Mutating a nanobody against an anti-sigma factor antagonist

The target, an anti-sigma factor antagonist from Streptosporangiales (possibly one domain of it): MIPAFDVQRWNNGPCVIVRAAGELDMAVAPRLRAEVDRALETPGHPCLVMDLTEVPFCDSVGLGILVGALTRIRDTHGRLILVVGPGMITHLLTITNLNRHFETCGSLREALDAAA

The starting binder, a 125-residue nanobody: QVQLVETGGGLVQAGGSLRLSCAASGRTISDYYMAWFRQAPGTEREFVALITDGGSTEYADSVKGRFVISRDNDKNMAYLQMNSLKSEDTAIYYCGAGLFYLKDGANLNFAVAYWGQGTQVTVSS

The target site was helical, with a hydrophobic surface including Ala29, Pro30, Val61, Gly64, Ile65 and Val67, and charges at Arg33, Arg72, Arg74 and Asp75. The nanobody approached mainly through its CDR3 loop, while Arg27 and Tyr32 in CDR1 reached target Asp75. Numbering is sequential along each chain rather than by an antibody scheme, and mutations always refer to the binder. All structures and binding outcomes here were computed, and none was measured.

1. The first step, F110V, shrank a CDR3 residue that lay against target Ala29, Pro30, Val61 and Ile65 and made a backbone hydrogen bond to Arg33. Its predicted effect was to weaken binding greatly, so the starting design stayed. No reliable pose emerged. Valine was probably too small to cover this hydrophobic patch.

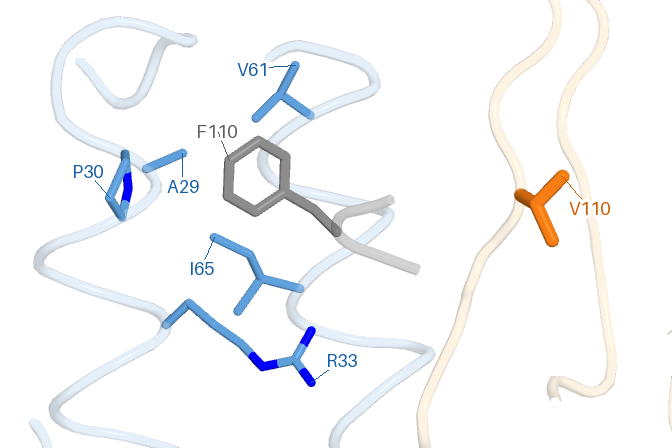
F110V with target Ala29, Pro30, Val61 and Ile65; the old side chain is gray, the new one orange and the target's residues blue. Here and below, any dashes link polar atoms that lie close in one sampled model; the discussion ignores those that don't recur across predictions.

2. G105T and A111I enlarged two CDR3 residues: Gly105 grazed target Ser60, and Ala111 rested on target Gly64. This sequence was predicted to bind far more loosely and was dropped. It could not be placed confidently. Isoleucine may have crowded the helix, though either mutation could have been responsible.

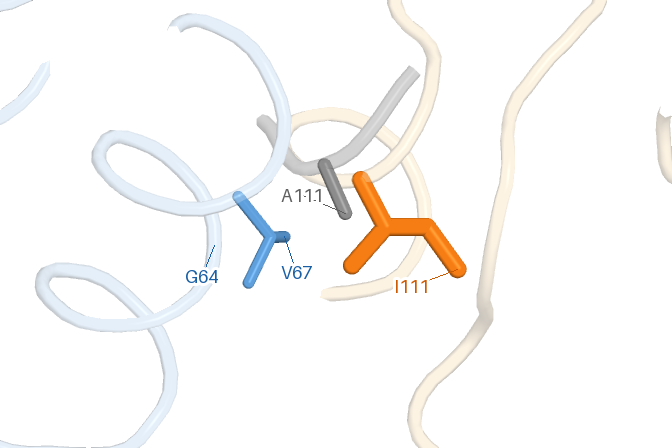
A111I beside target Gly64 and Val67.

3. F100R and F110W replaced two CDR3 rings. Phe100 had touched target Val67, Leu70 and His101, and Phe110 the patch around target Val61. Predicted affinity rose, making this the best design so far. Arg100 hydrogen-bonded to target His101, while Trp110 kept the patch and added packing against target Arg33 and Gly64. Binder Ala106 replaced Leu102 against target Leu63, Asn107 gained a backbone hydrogen bond with target Ser60, and binder Ala111 reached target Val67. The broader ring plausibly covered the site better, but this step did not separate the two mutations.

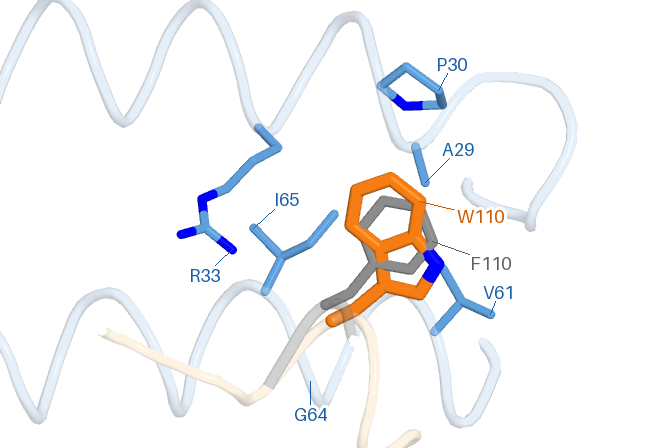
F110W among target Ala29, Pro30, Arg33, Val61, Gly64 and Ile65.

4. R100Q, G105I, A113S and Y114D came together in CDR3. Arg100 had bonded to target His101, Gly105 had only skimmed the surface, Ala113 had touched target Thr71 and Arg72, and Tyr114 had met target Arg72 and Asp75. The set sharply weakened modelled binding and was discarded. No dependable pose remained. Repulsion between the new Asp114 and target Asp75 was one possible cause.

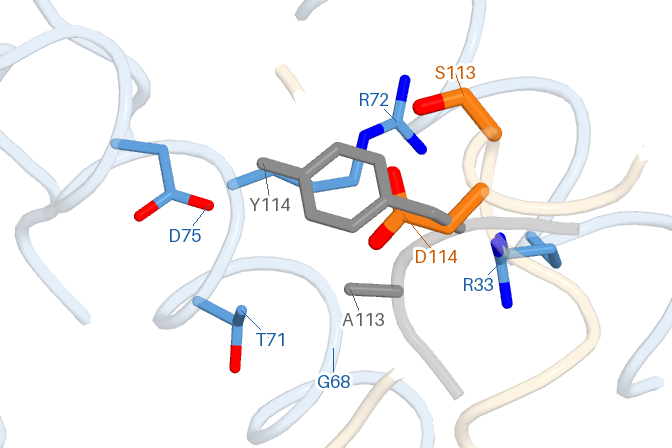
A113S and Y114D with target Thr71, Arg72 and Asp75.

5. V112I slightly enlarged a CDR3 residue whose backbone hydrogen-bonded to target Arg33. The variant was predicted to bind much more loosely and was not kept. Its placement was uncertain, and a backbone contact alone did not explain such sensitivity.

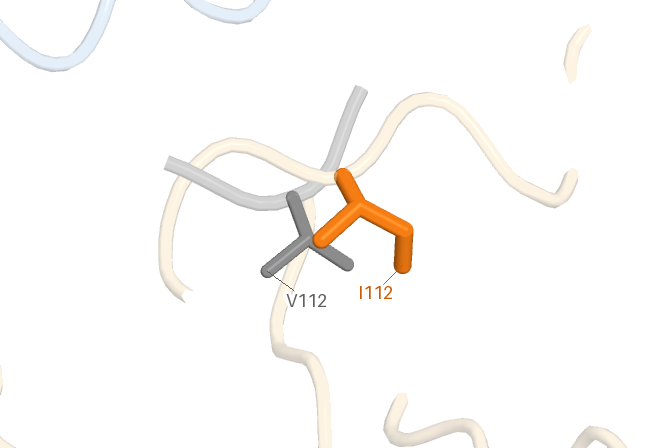
V112I, with no target residue close enough to be drawn.

6. R100K and W110Y were conservative swaps at the residues facing target His101 and the Val61 patch, respectively. Against the best design so far, they lowered computed affinity and were dropped. Lys100 made no steady contact, and Tyr110 lacked tryptophan's packing against target Pro30 and Arg33, though its backbone bonded to the latter. Shorter reach at either position may have mattered.

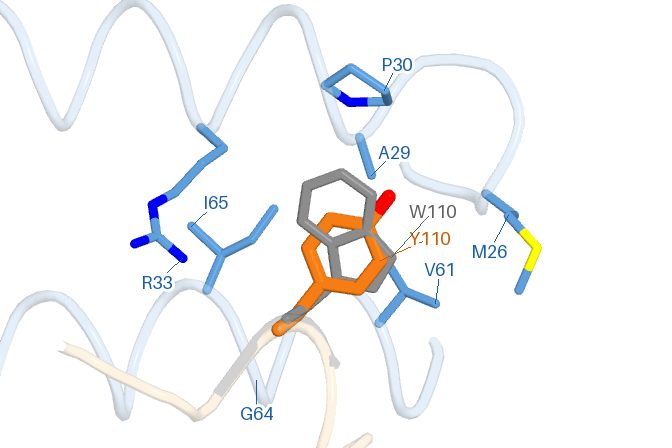
W110Y with target Ala29, Pro30, Arg33, Val61 and Ile65.

7. In CDR3, A106M lengthened a residue touching target Leu63, and Y114F removed the hydroxyl from a tyrosine that hydrogen-bonded to target Asp75. Together they greatly weakened predicted binding, and neither was kept. The model gave no trustworthy pose. Crowding by methionine or loss of the hydrogen bond could have been the cause.

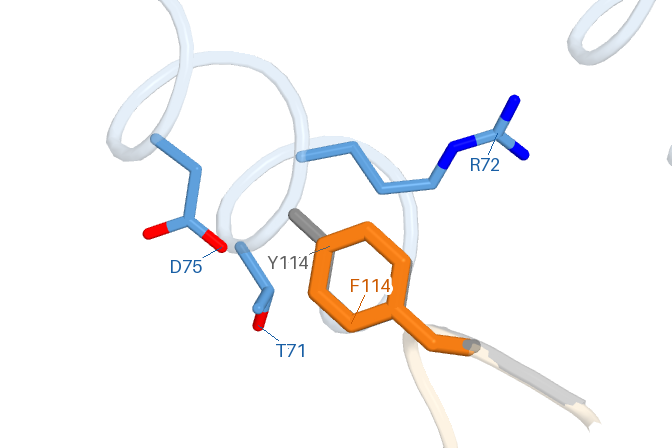
Y114F near target Thr71, Arg72 and Asp75.

8. R100H and A113Q changed the arginine bonded to target His101 and the alanine against target Thr71 and Arg72. This sequence bound far more loosely in the model and was set aside. Its contacts could not be assigned. Glutamine may have been too bulky, or histidine a poor substitute for arginine.

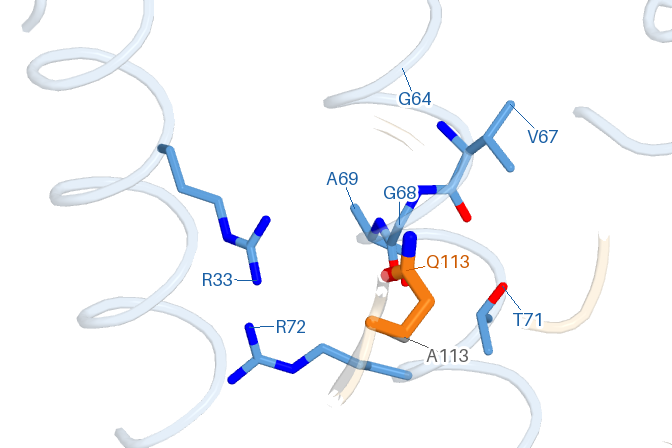
A113Q with target Arg33, Gly68, Thr71 and Arg72.

9. R100F alone restored the original phenylalanine, giving up the hydrogen bond to target His101. It lowered predicted affinity relative to the best design so far, so Arg100 stayed. The ring again touched target Val67, Leu70 and His101, while binder Leu102 displaced Ala106 at target Leu63 and binder Leu99 lost target Arg74. This step isolated a benefit of arginine, perhaps from its hydrogen bond or its influence on the loop, despite phenylalanine's wider packing.

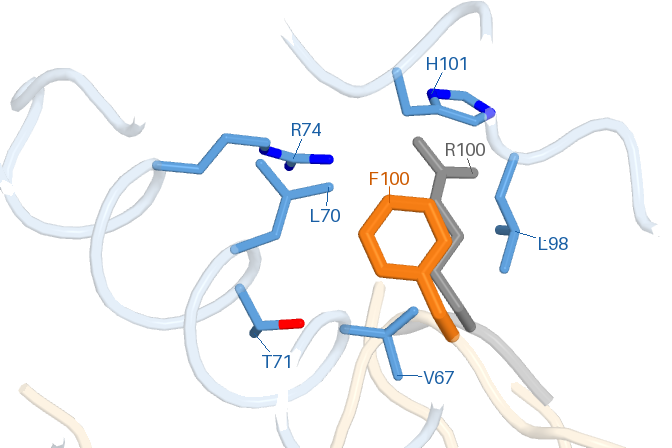
R100F with target Val67, Leu70 and His101.

10. L99R, D104E, N107F and N109Q all fell in CDR3. Leu99 had touched target Thr71 and Arg74, and Asn107 target Ser60 and Val61; the other two had no steady contact. The combination strengthened predicted binding and became the best design so far. Arg99 formed a salt bridge with target Asp75, Phe107 lay on target Ser60 and Gly64, Glu104 stayed free, and Gln109 brushed target Arg33. Binder Tyr101 also engaged target Val67, Leu70 and Arg74, while Ala106 left target Leu63. The salt bridge and ring were plausible contributors, though no mutation was isolated.

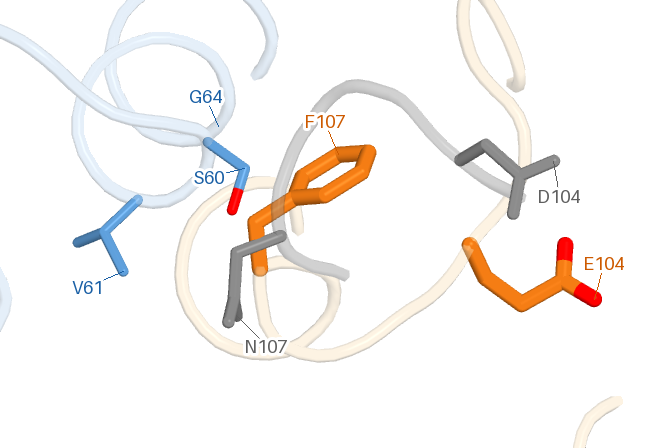
N107F and D104E with target Ser60, Val61 and Gly64.

11. F107R put a charge where the ring had rested on target Ser60 and Gly64. The variant was predicted to bind far more loosely, so Phe107 stayed. No convincing pose was found. Arginine probably suited this largely nonpolar stretch poorly.

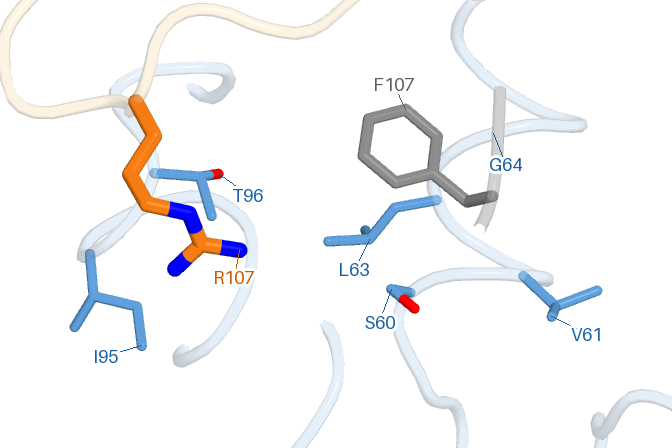
F107R near target Ser60, Val61, Leu63 and Gly64.

12. W110Y and A113E altered the ring over the target's Val61 patch and the alanine against target Thr71 and Arg72. Computed affinity fell far below that of the best design so far, and both were dropped. The pose was unresolved. Glutamate may have lacked room despite the nearby positive charge, and the smaller ring may also have contributed.

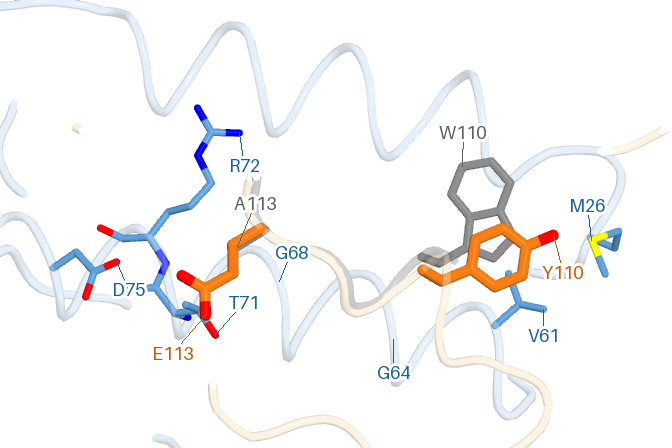
W110Y and A113E with target Val61, Gly64, Thr71 and Arg72.

13. R27Y replaced the CDR1 arginine that formed a salt bridge with target Asp75 and hydrogen-bonded to its backbone. Its modelled effect was much weaker binding, so Arg27 remained. The complex could not be placed reliably. Losing the charge pair was the likely reason.

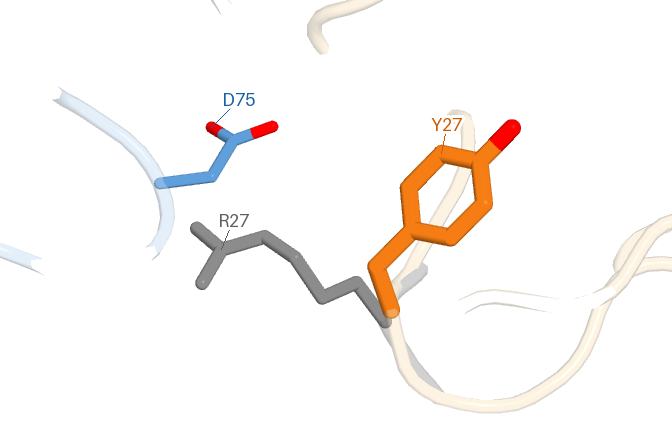
R27Y beside target Asp75.

14. F107T substituted a small polar residue for the ring on target Ser60 and Gly64. This sequence was expected to bind much more loosely and was discarded. It had no clear pose. Like step 11, it suggested that this surface preferred a broad, nonpolar partner.

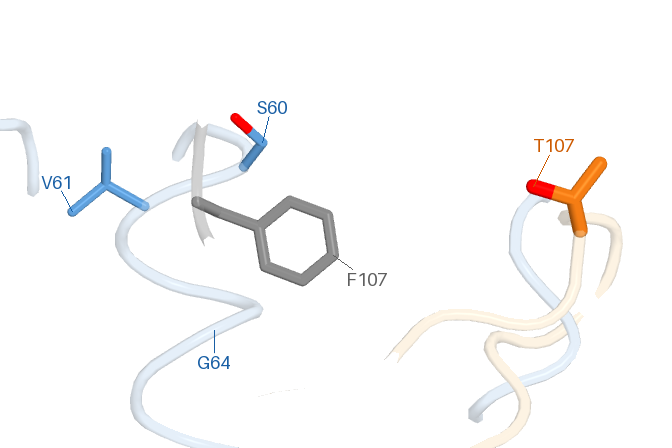
F107T with target Ser60, Val61 and Gly64.

15. F107L exchanged the same ring for an aliphatic side chain, and V112S changed the residue whose backbone bonded to target Arg33. They greatly lowered predicted affinity against the best design so far and were rejected. No firm contacts emerged. Leucine may not have replaced a flat ring, but position 112 had also been sensitive alone.

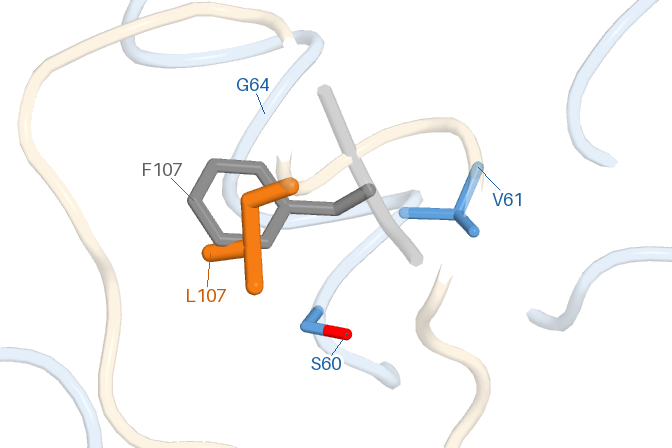
F107L near target Ser60, Val61 and Gly64.

16. L102A trimmed a CDR3 leucine that by now touched target Thr96 and Leu98. It strengthened predicted binding, giving a new best design so far. Ala102 kept only target Leu98, and binder Tyr101 lost its hydrogen bond to target Arg74. Those losses did not explain the gain; perhaps the smaller residue let the loop settle better.

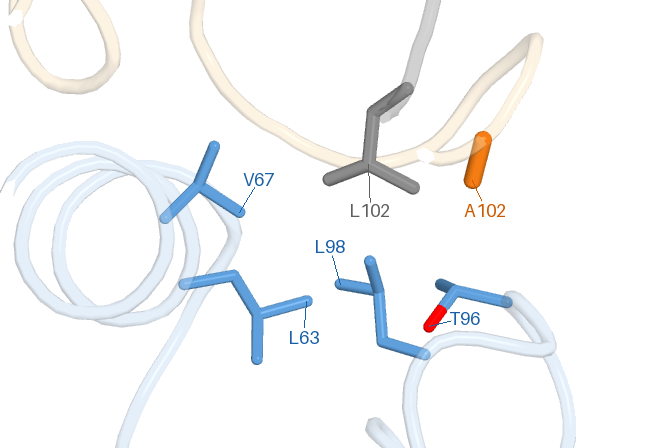
L102A with target Leu63, Val67, Thr96 and Leu98.

17. Y114R replaced the tyrosine that leaned on target Arg72 and hydrogen-bonded to Asp75. The sequence was predicted to bind far more loosely, so Tyr114 stayed. No credible pose resulted. Repulsion from target Arg72 was possible, and all the variants tried here were consistent with a need for both ring and hydroxyl.

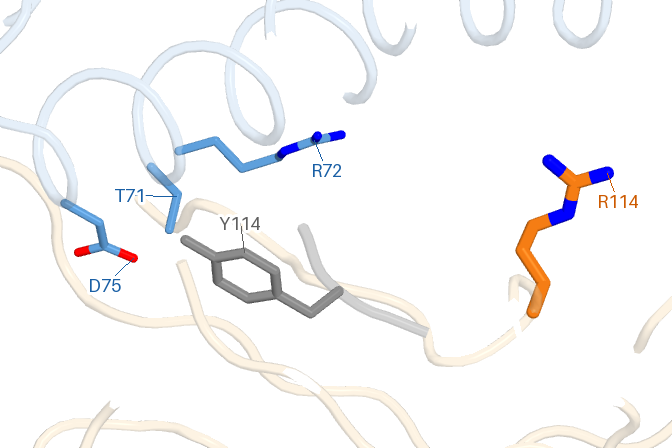
Y114R beside target Thr71, Arg72 and Asp75.

The best design overall came from step 16 and carried L99R, F100R, L102A, D104E, N107F, N109Q and F110W. It was predicted to bind far better than the start, with a confidently modelled interface.

Final sequence: QVQLVETGGGLVQAGGSLRLSCAASGRTISDYYMAWFRQAPGTEREFVALITDGGSTEYADSVKGRFVISRDNDKNMAYLQMNSLKSEDTAIYYCGAGRRYAKEGAFLQWAVAYWGQGTQVTVSS

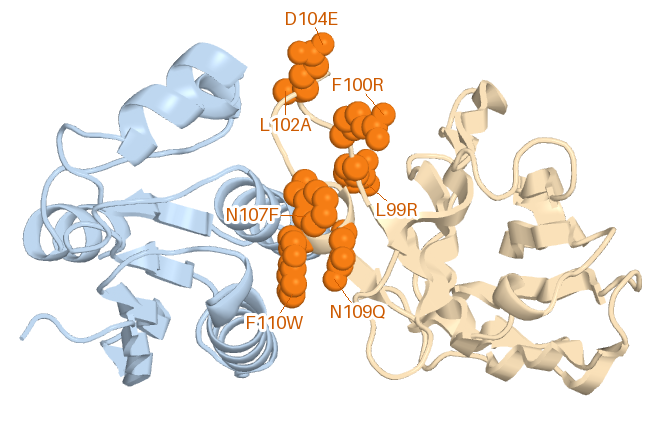
The final complex, with the target pale blue, the binder pale orange and side chains differing from the start as orange spheres.

The predictions favored aromatic side chains across the target's hydrophobic surface: binder Trp110 over target Ala29, Pro30, Val61 and Ile65; Phe107 against target Met26, Ser60 and Val61; and Tyr101 against target Val67 and Leu70. Around target Asp75, they favored positive charge from binder Arg27 and Arg99, with hydrogen bonds from binder Tyr32 and Tyr114. Arginine was preferred at binder position 100, although it had no steady contact in the final model.

Elsewhere in the binder, the predictions favored alanine at 102 and keeping Val112. Alanine also looked safest at 106, 111 and 113, though these were changed only in combinations. The changes to avoid were removing the rings at 107, 110 or 114, losing the charge at 27, and probably adding bulk where CDR3 lay close against the helices.